Scientist: Which surface of the target does the binder cover?

Colleague: A patch of helix, strand and loop, with aromatic and charged side chains, on an integrative and conjugative element protein of the VC0181 family from Hymenobacter. Every structure and outcome here is computed, not measured.

Scientist: The target sequence is: MFMTPNLESTSPLVYQLSDGRRIKLTAEVVARLQRHAQHAPDAAEAGGVLLGRYLSDSDDLVVDDITEPLPGDKRGRYFFHRAQKNHQQAIEQAWRASNGTRTYLGEWHTHPEARPTPSCIDTCDWRRKLRQDQYFERLFFFIVGTHEVRGWSGSRNRPKPIALEPLLVS

The starting design, a 75-residue helical minibinder, is: MREPTPEERRQIGDIYRALLDIASEAPELQELLEAAEEFIEADEEGDIRRARRAYRRTRRLYRRHLPLIRRLMNR

Modelled complex:
Amino acid sequence: MFMTPNLESTSPLVYQLSDGRRIKLTAEVVARLQRHAQHAPDAAEAGGVLLGRYLSDSDDLVVDDITEPLPGDKRGRYFFHRAQKNHQQAIEQAWRASNGTRTYLGEWHTHPEARPTPSCIDTCDWRRKLRQDQYFERLFFFIVGTHEVRGWSGSRNRPKPIALEPLLVS
Amino acid sequence: MREPTPEERRQIGDIYRALLDIASEAPELQELLEAAEEFIEADEEGDIRRARRAYRRTRRLYRRHLPLIRRLMNR
Repeated sequence: MFMTPNLESTSPLVYQLSDGRRIKLTAEVVARLQRHAQHAPDAAEAGGVLLGRYLSDSDDLVVDDITEPLPGDKRGRYFFHRAQKNHQQAIEQAWRASNGTRTYLGEWHTHPEARPTPSCIDTCDWRRKLRQDQYFERLFFFIVGTHEVRGWSGSRNRPKPIALEPLLVS
Repeated sequence: MREPTPEERRQIGDIYRALLDIASEAPELQELLEAAEEFIEADEEGDIRRARRAYRRTRRLYRRHLPLIRRLMNR
């Protein structure tokens, strides 16, 4: 008798920044992101924030938690708009629970296409957020497609997001 | 009459998401917000005629207000 399907084991995803550093999405984060992928024809977009830390020896980054859709968020097949209040509370809780090591690293949302491409509105919104960031020098933005998770990074000094190069996955 | 395409639906979704951030700052964007909402509602209901009409209205209003929208999005 075959076992009932369980959440499949997934591998972490690792990406390289243009400066040689790496950012890793843990296997748990990848599994949570992929559960939101818009495979069903009427699945709404999902999104949230990325939470994680810099590794002390290399300044590599690990995304080890996320927020997911919360009350107050607005969702449809082709849009996701995050309400600030509840996601901000989750950011603050993660920071306190980690003794200040887990912090806001950026945002994620889904697209219904296989290999996601940011719209002009996506990139304009990301540039706005990079310019307004008071605490973090670099932010990350991920889009979850049905077959691929793609990422971008930018900074306050260089707010045009640059695509991250995936490693180990093909 | 054809259903809206995935590209058309994405365009309206993007416009709507941007308006949720900026429309409270500019009363002249209220009509555009309402047009985008009507498209979303009509499309979800499968009302093709109403969705196509709302799509065209949203495009006209978006084009009309594009300089204001760009200014608010770049702040």

Is the variant with P6M and Y16F, both in the binder's first helix, predicted to improve on it?

Colleague: No, it is roughly equal, so the start stays. Met6 rests against target Tyr78, which proline only grazes. Phe16 meets target Phe79 as tyrosine does, suggesting the hydroxyl matters little.

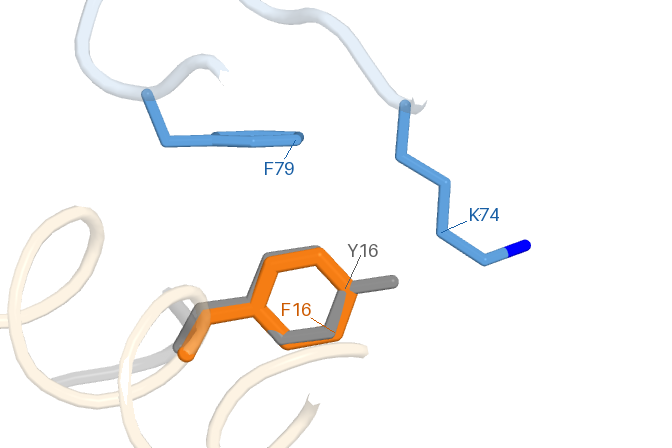
Y16F near target Lys74 and Phe79, with the old side chain gray, the new one orange and target residues blue. The close-ups each come from a single predicted structure, whose polar contacts are dashed; the discussion ignores those that don't recur across predictions.

Scientist: Suppose P6Y is introduced. What happens to binding?

Colleague: It is predicted to improve greatly, making this the best design so far. Tyr6 lies against target Tyr78, Pro112 and Glu113, and hydrogen-bonds to Glu113. A broad ring with a polar tip seems to reach a loop that proline and methionine miss.

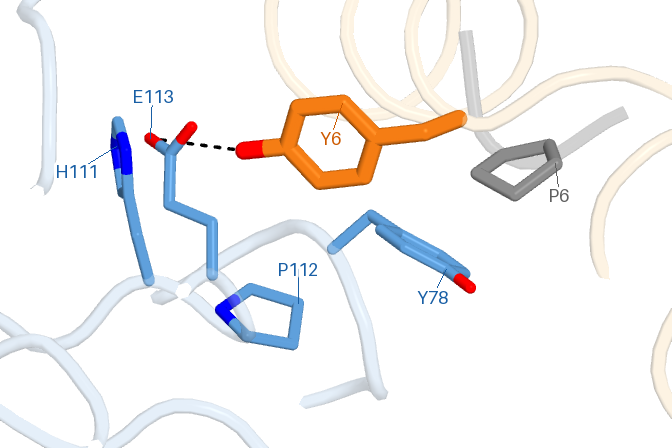
P6Y with target Tyr78, His111, Pro112 and Glu113.

Scientist: Do R9T and R10Y, further along that helix, make it a weaker binder?

Colleague: Yes, far weaker in the prediction. Thr9 still touches target Tyr78. Arg10, though, forms a salt bridge with target Glu45 and a hydrogen bond to Tyr78's backbone. Tyr10 trades both for a hydrogen bond to target His111, probably a poor exchange, although either change could be responsible.

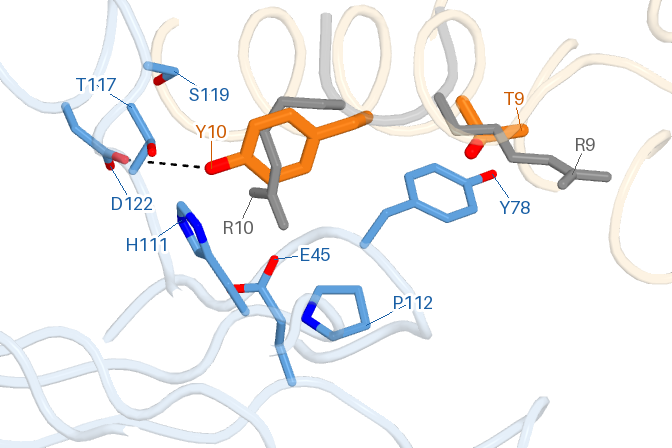
R10Y and R9T near target Glu45, Tyr78 and His111.

Scientist: Does R9V alone push affinity up or down?

Colleague: Predicted affinity drops sharply. Arg9 leans on target Tyr78, whereas the valine variant has no reliable placement on the target. Valine, like threonine, branches close to the backbone, which may suit this helical position badly.

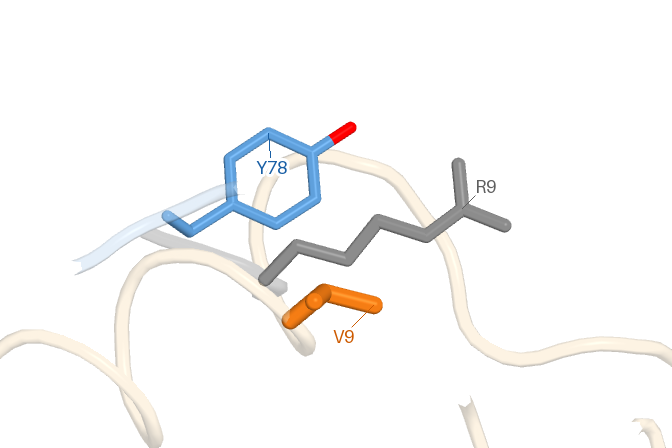
R9V beside target Tyr78.

Scientist: Is Y6P with A18L expected to beat the best design so far?

Colleague: No, it is a step backward. Proline gives up Tyr6's contacts with target Pro112 and Glu113, the likely cost. Leu18, in the first helix, only brushes target Ile121, as alanine does.

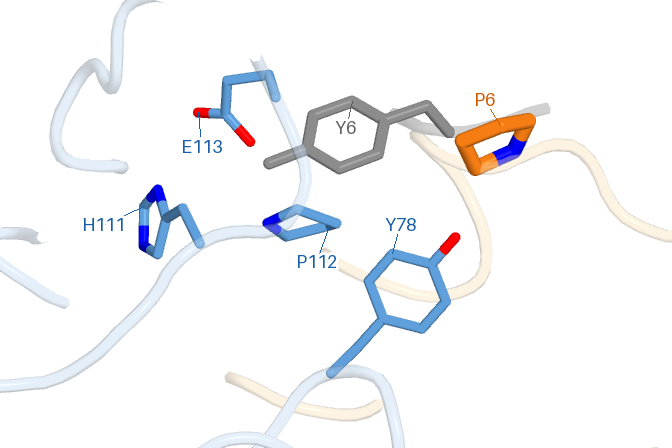
Y6P with target Tyr78, Pro112 and Glu113.

Scientist: What would A18M and M73F do?

Colleague: Binding would likely improve, and both are carried forward. Met18 still only skims target Ile121. In the binder's third helix, Met73 grazes target Cys124 and Arg128, while Phe73 settles against both and Asp125, its backbone hydrogen-bonding to Arg128. Binder Asn74 also gains a backbone bond to target Arg131. The ring plausibly covers this target helix better, but neither change is isolated.

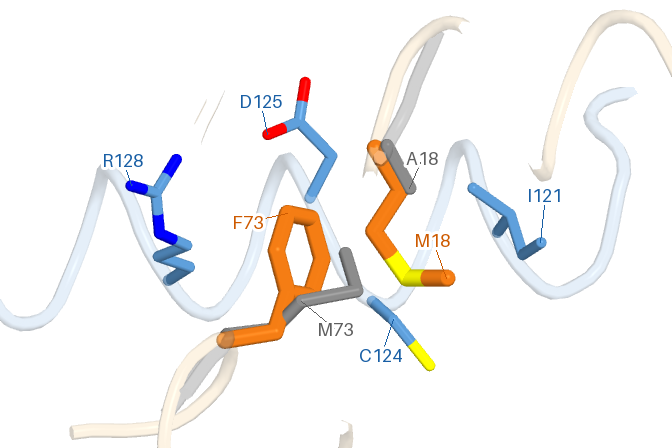
M73F and A18M with target Ile121, Cys124, Asp125 and Arg128.

Scientist: Do R10P and Y62R weaken the binder?

Colleague: Yes, severely, according to the prediction, and no dependable bound arrangement emerges. Proline cannot make Arg10's salt bridge and tends to disrupt helices. Tyr62, in the third helix, has only marginal contact with target Ile121, and the effect of replacing it is unclear.

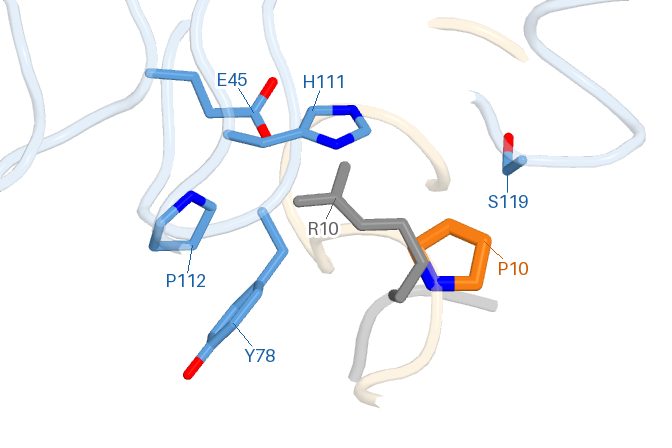
R10P laid onto the earlier design's pose, near target Glu45, Tyr78 and His111.

Scientist: Which way do R17E and D21N, in the first helix, move affinity?

Colleague: Far down, as modelled. Arg17 forms salt bridges with target Asp122 and Asp125; Glu17 loses them and puts negative charge near target Glu45. Asn21 keeps the hydrogen bond to target His81 but loses the salt bridge to target Arg128. Both changes appear to spoil the matching of charges.

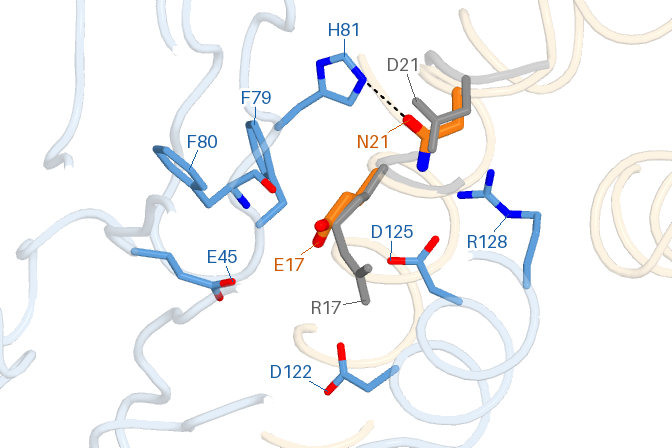
R17E and D21N with target Glu45, His81, Asp122, Asp125 and Arg128.

Scientist: Is R10Y with R17K a predicted improvement?

Colleague: No, it falls behind. Tyr10 again bonds to target His111 and forfeits Glu45. Lys17 touches target Phe79 and pairs with Asp122, but not Asp125. Arginine's broader charged group may be better at spanning two acids.

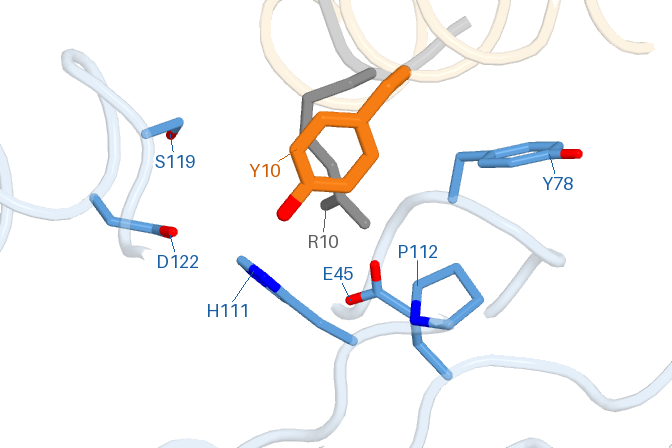
R10Y near target Glu45, Tyr78 and His111.

Scientist: Suppose R17D is the only change?

Colleague: Binding would probably weaken a great deal. Asp17 hydrogen-bonds to target His81, but both salt bridges disappear. The target's Asp122 and Asp125 seem to need a positive partner here.

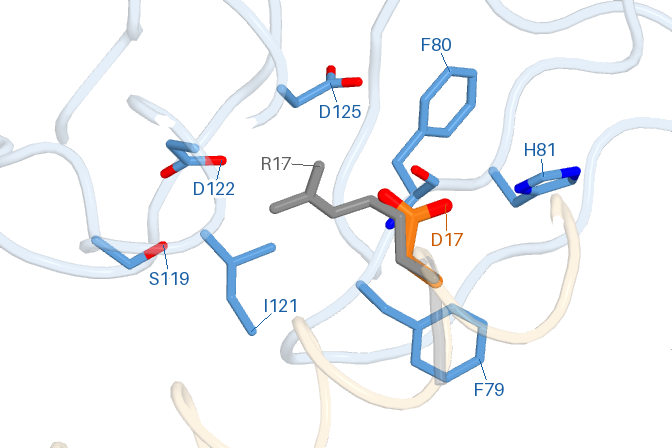
R17D with target His81, Asp122 and Asp125.

Scientist: Does R10T make a weaker binder?

Colleague: Yes, it is predicted to be weaker. Thr10 touches target Tyr78 but loses the bond to its backbone, the Glu45 salt bridge and the contacts with His111 and Ser119. Binder Arg17 also lets go of target Asp125. Arginine's length and charge probably both count.

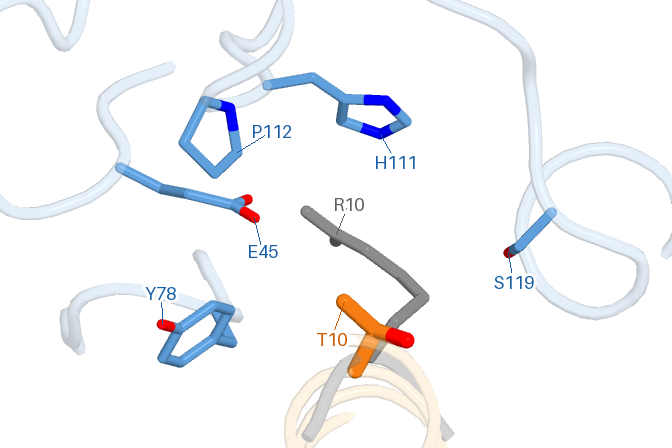
R10T with target Glu45, Tyr78, His111 and Ser119.

Scientist: Do I40A and F73L raise or lower affinity?

Colleague: They lower the predicted affinity. Ile40, in the second helix, sits against target Phe79, while the smaller alanine makes no lasting contact. Leu73 keeps only its packing against target Arg128. Either loss could contribute.

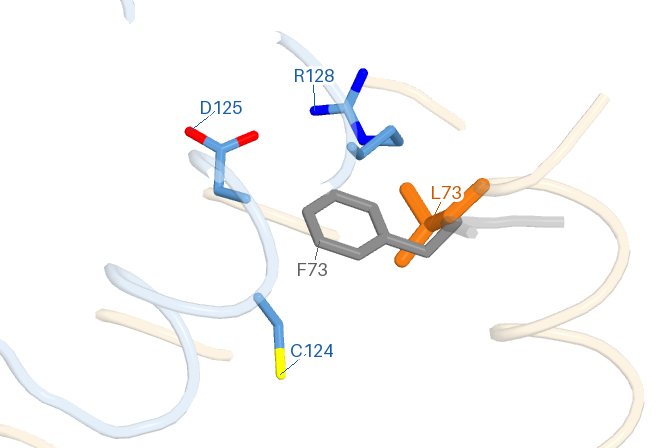
F73L with target Cys124, Asp125 and Arg128.

Scientist: Is F73L with N74R predicted to do better than the best design so far?

Colleague: No, it is about level and is not kept. Leu73 again touches only target Arg128, and Arg74, in the binder's tail, loses asparagine's hydrogen bonds to target Arg131. The contacts don't explain the tie, but it hints that I40A is the costlier change in the previous pair.

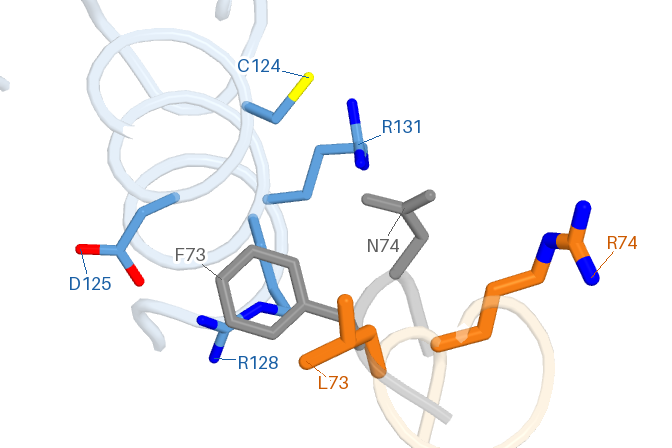
F73L and N74R with target Cys124, Asp125, Arg128 and Arg131.

Scientist: What happens with G13M and L20N, both in the first helix?

Colleague: Binding is expected to weaken drastically, with no trustworthy placement. Gly13 lies close to target Tyr78 and Phe79, where methionine might not fit. Leu20 rests on target Lys74 and His81, and asparagine offers less nonpolar surface. Their effects can't be separated.

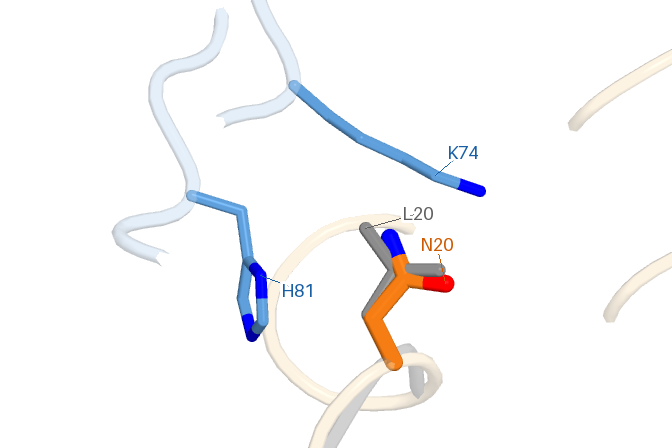
L20N laid onto the earlier design's pose, beside target Lys74 and His81.

Scientist: Do R9N and N74Q make it weaker?

Colleague: No, it is predicted to be stronger, and this becomes the best design so far. Asn9 keeps the contact with target Tyr78, so arginine seems dispensable there. Gln74 loses the hydrogen bonds to target Arg131, only brushing it and Cys124. The contacts don't account for the gain.

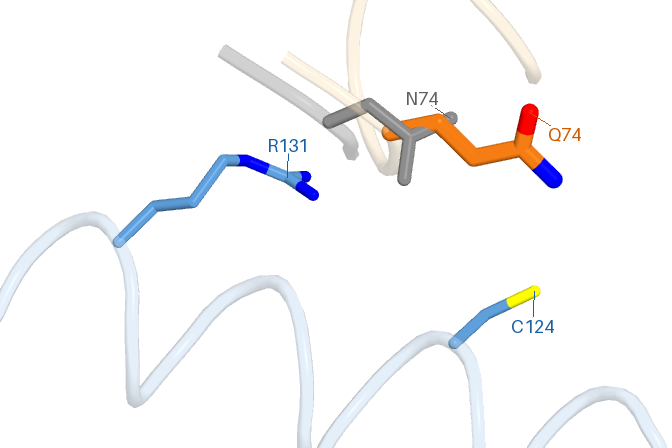
N74Q near target Cys124 and Arg131.

Scientist: Do R10L and I15L push affinity up or down?

Colleague: Steeply down, in the prediction. Leu10 just grazes target Tyr78 and can supply neither the salt bridge nor the hydrogen bond. Position 15, in the same helix, hardly meets target Ile121 with either side chain, so losing Arg10 is the likelier cause.

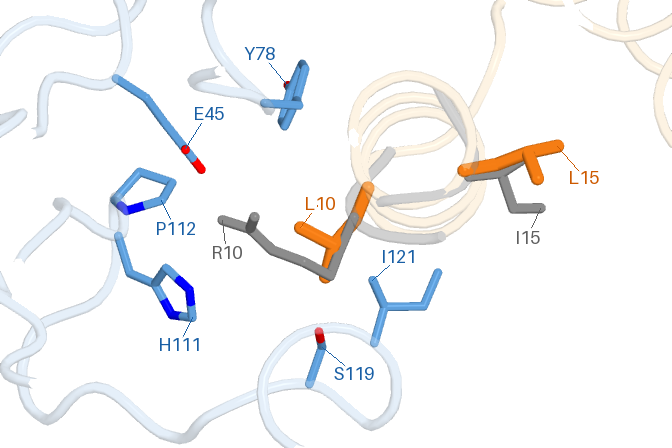
R10L and I15L with target Glu45, Tyr78 and Ile121.

Scientist: Is Y6P by itself a predicted improvement?

Colleague: No, a large step backward. Pro6 touches target Tyr78 but leaves Pro112 and Glu113, and binder Arg17 loses target Asp125. This isolates tyrosine's contribution again, now with the later changes present.

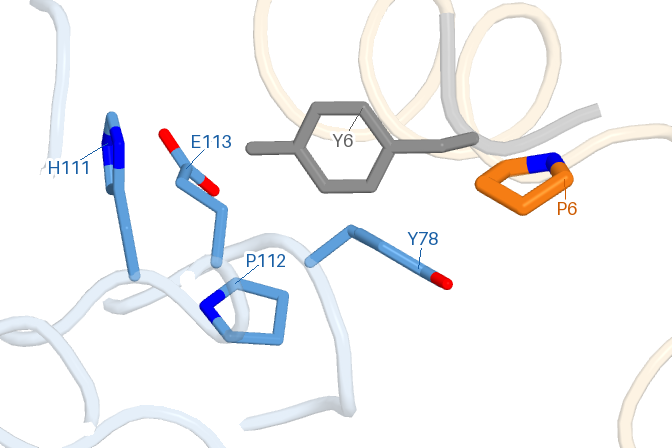
Y6P beside target Tyr78, Pro112 and Glu113.

Scientist: Suppose L20H is introduced?

Colleague: Binding would probably become much weaker. Leucine's packing on target Lys74 and His81 gives way to a complex that cannot be placed with confidence. Histidine, like asparagine, may be too polar or the wrong shape here.

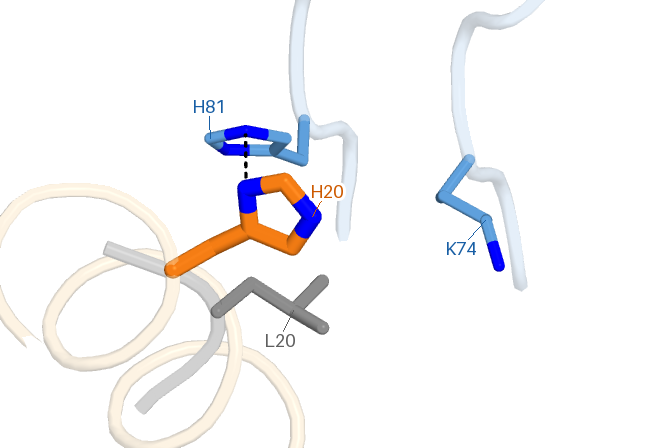
L20H beside target Lys74 and His81.

Scientist: Which design is best overall?

Colleague: The one carrying P6Y, R9N, A18M, M73F and N74Q. It is predicted to bind far better than the start, with a confidently modelled interface.

Its sequence is: MREPTYEENRQIGDIYRMLLDIASEAPELQELLEAAEEFIEADEEGDIRRARRAYRRTRRLYRRHLPLIRRLFQR

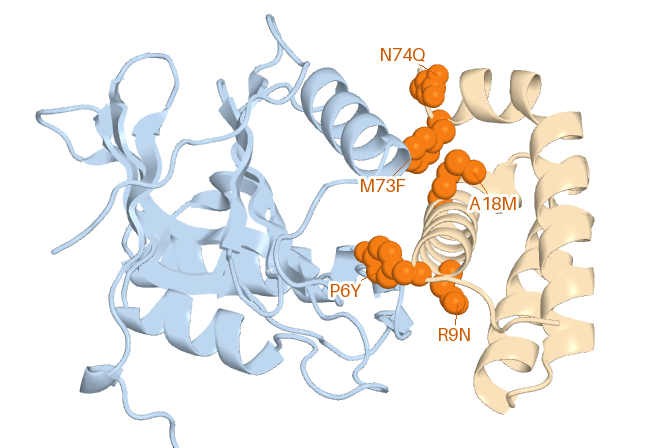
The final complex, with the target pale blue, the binder pale orange and side chains that differ from the start as orange spheres.

Scientist: So what does this target want from a binder?

Colleague: The predictions favor a first helix that carries most of the interface: Tyr6 reaching the target's Pro112 and Glu113, Arg10 pairing with Glu45, Arg17 spanning Asp122 and Asp125, and nonpolar Leu20 against Lys74 and His81. Each has a single-change variant supporting it.

With less certainty, they favor binder Ile40 against target Phe79, Asp21 near target His81 and Arg128, and a large nonpolar residue at 73 against the target's helix. Asn9, Met18 and Gln74 are accepted, though their individual value is unknown.

They disfavor proline at binder position 6, valine and perhaps threonine at 9, uncharged replacements at 10, acids at 17, polar residues at 20 and possibly bulk at 13.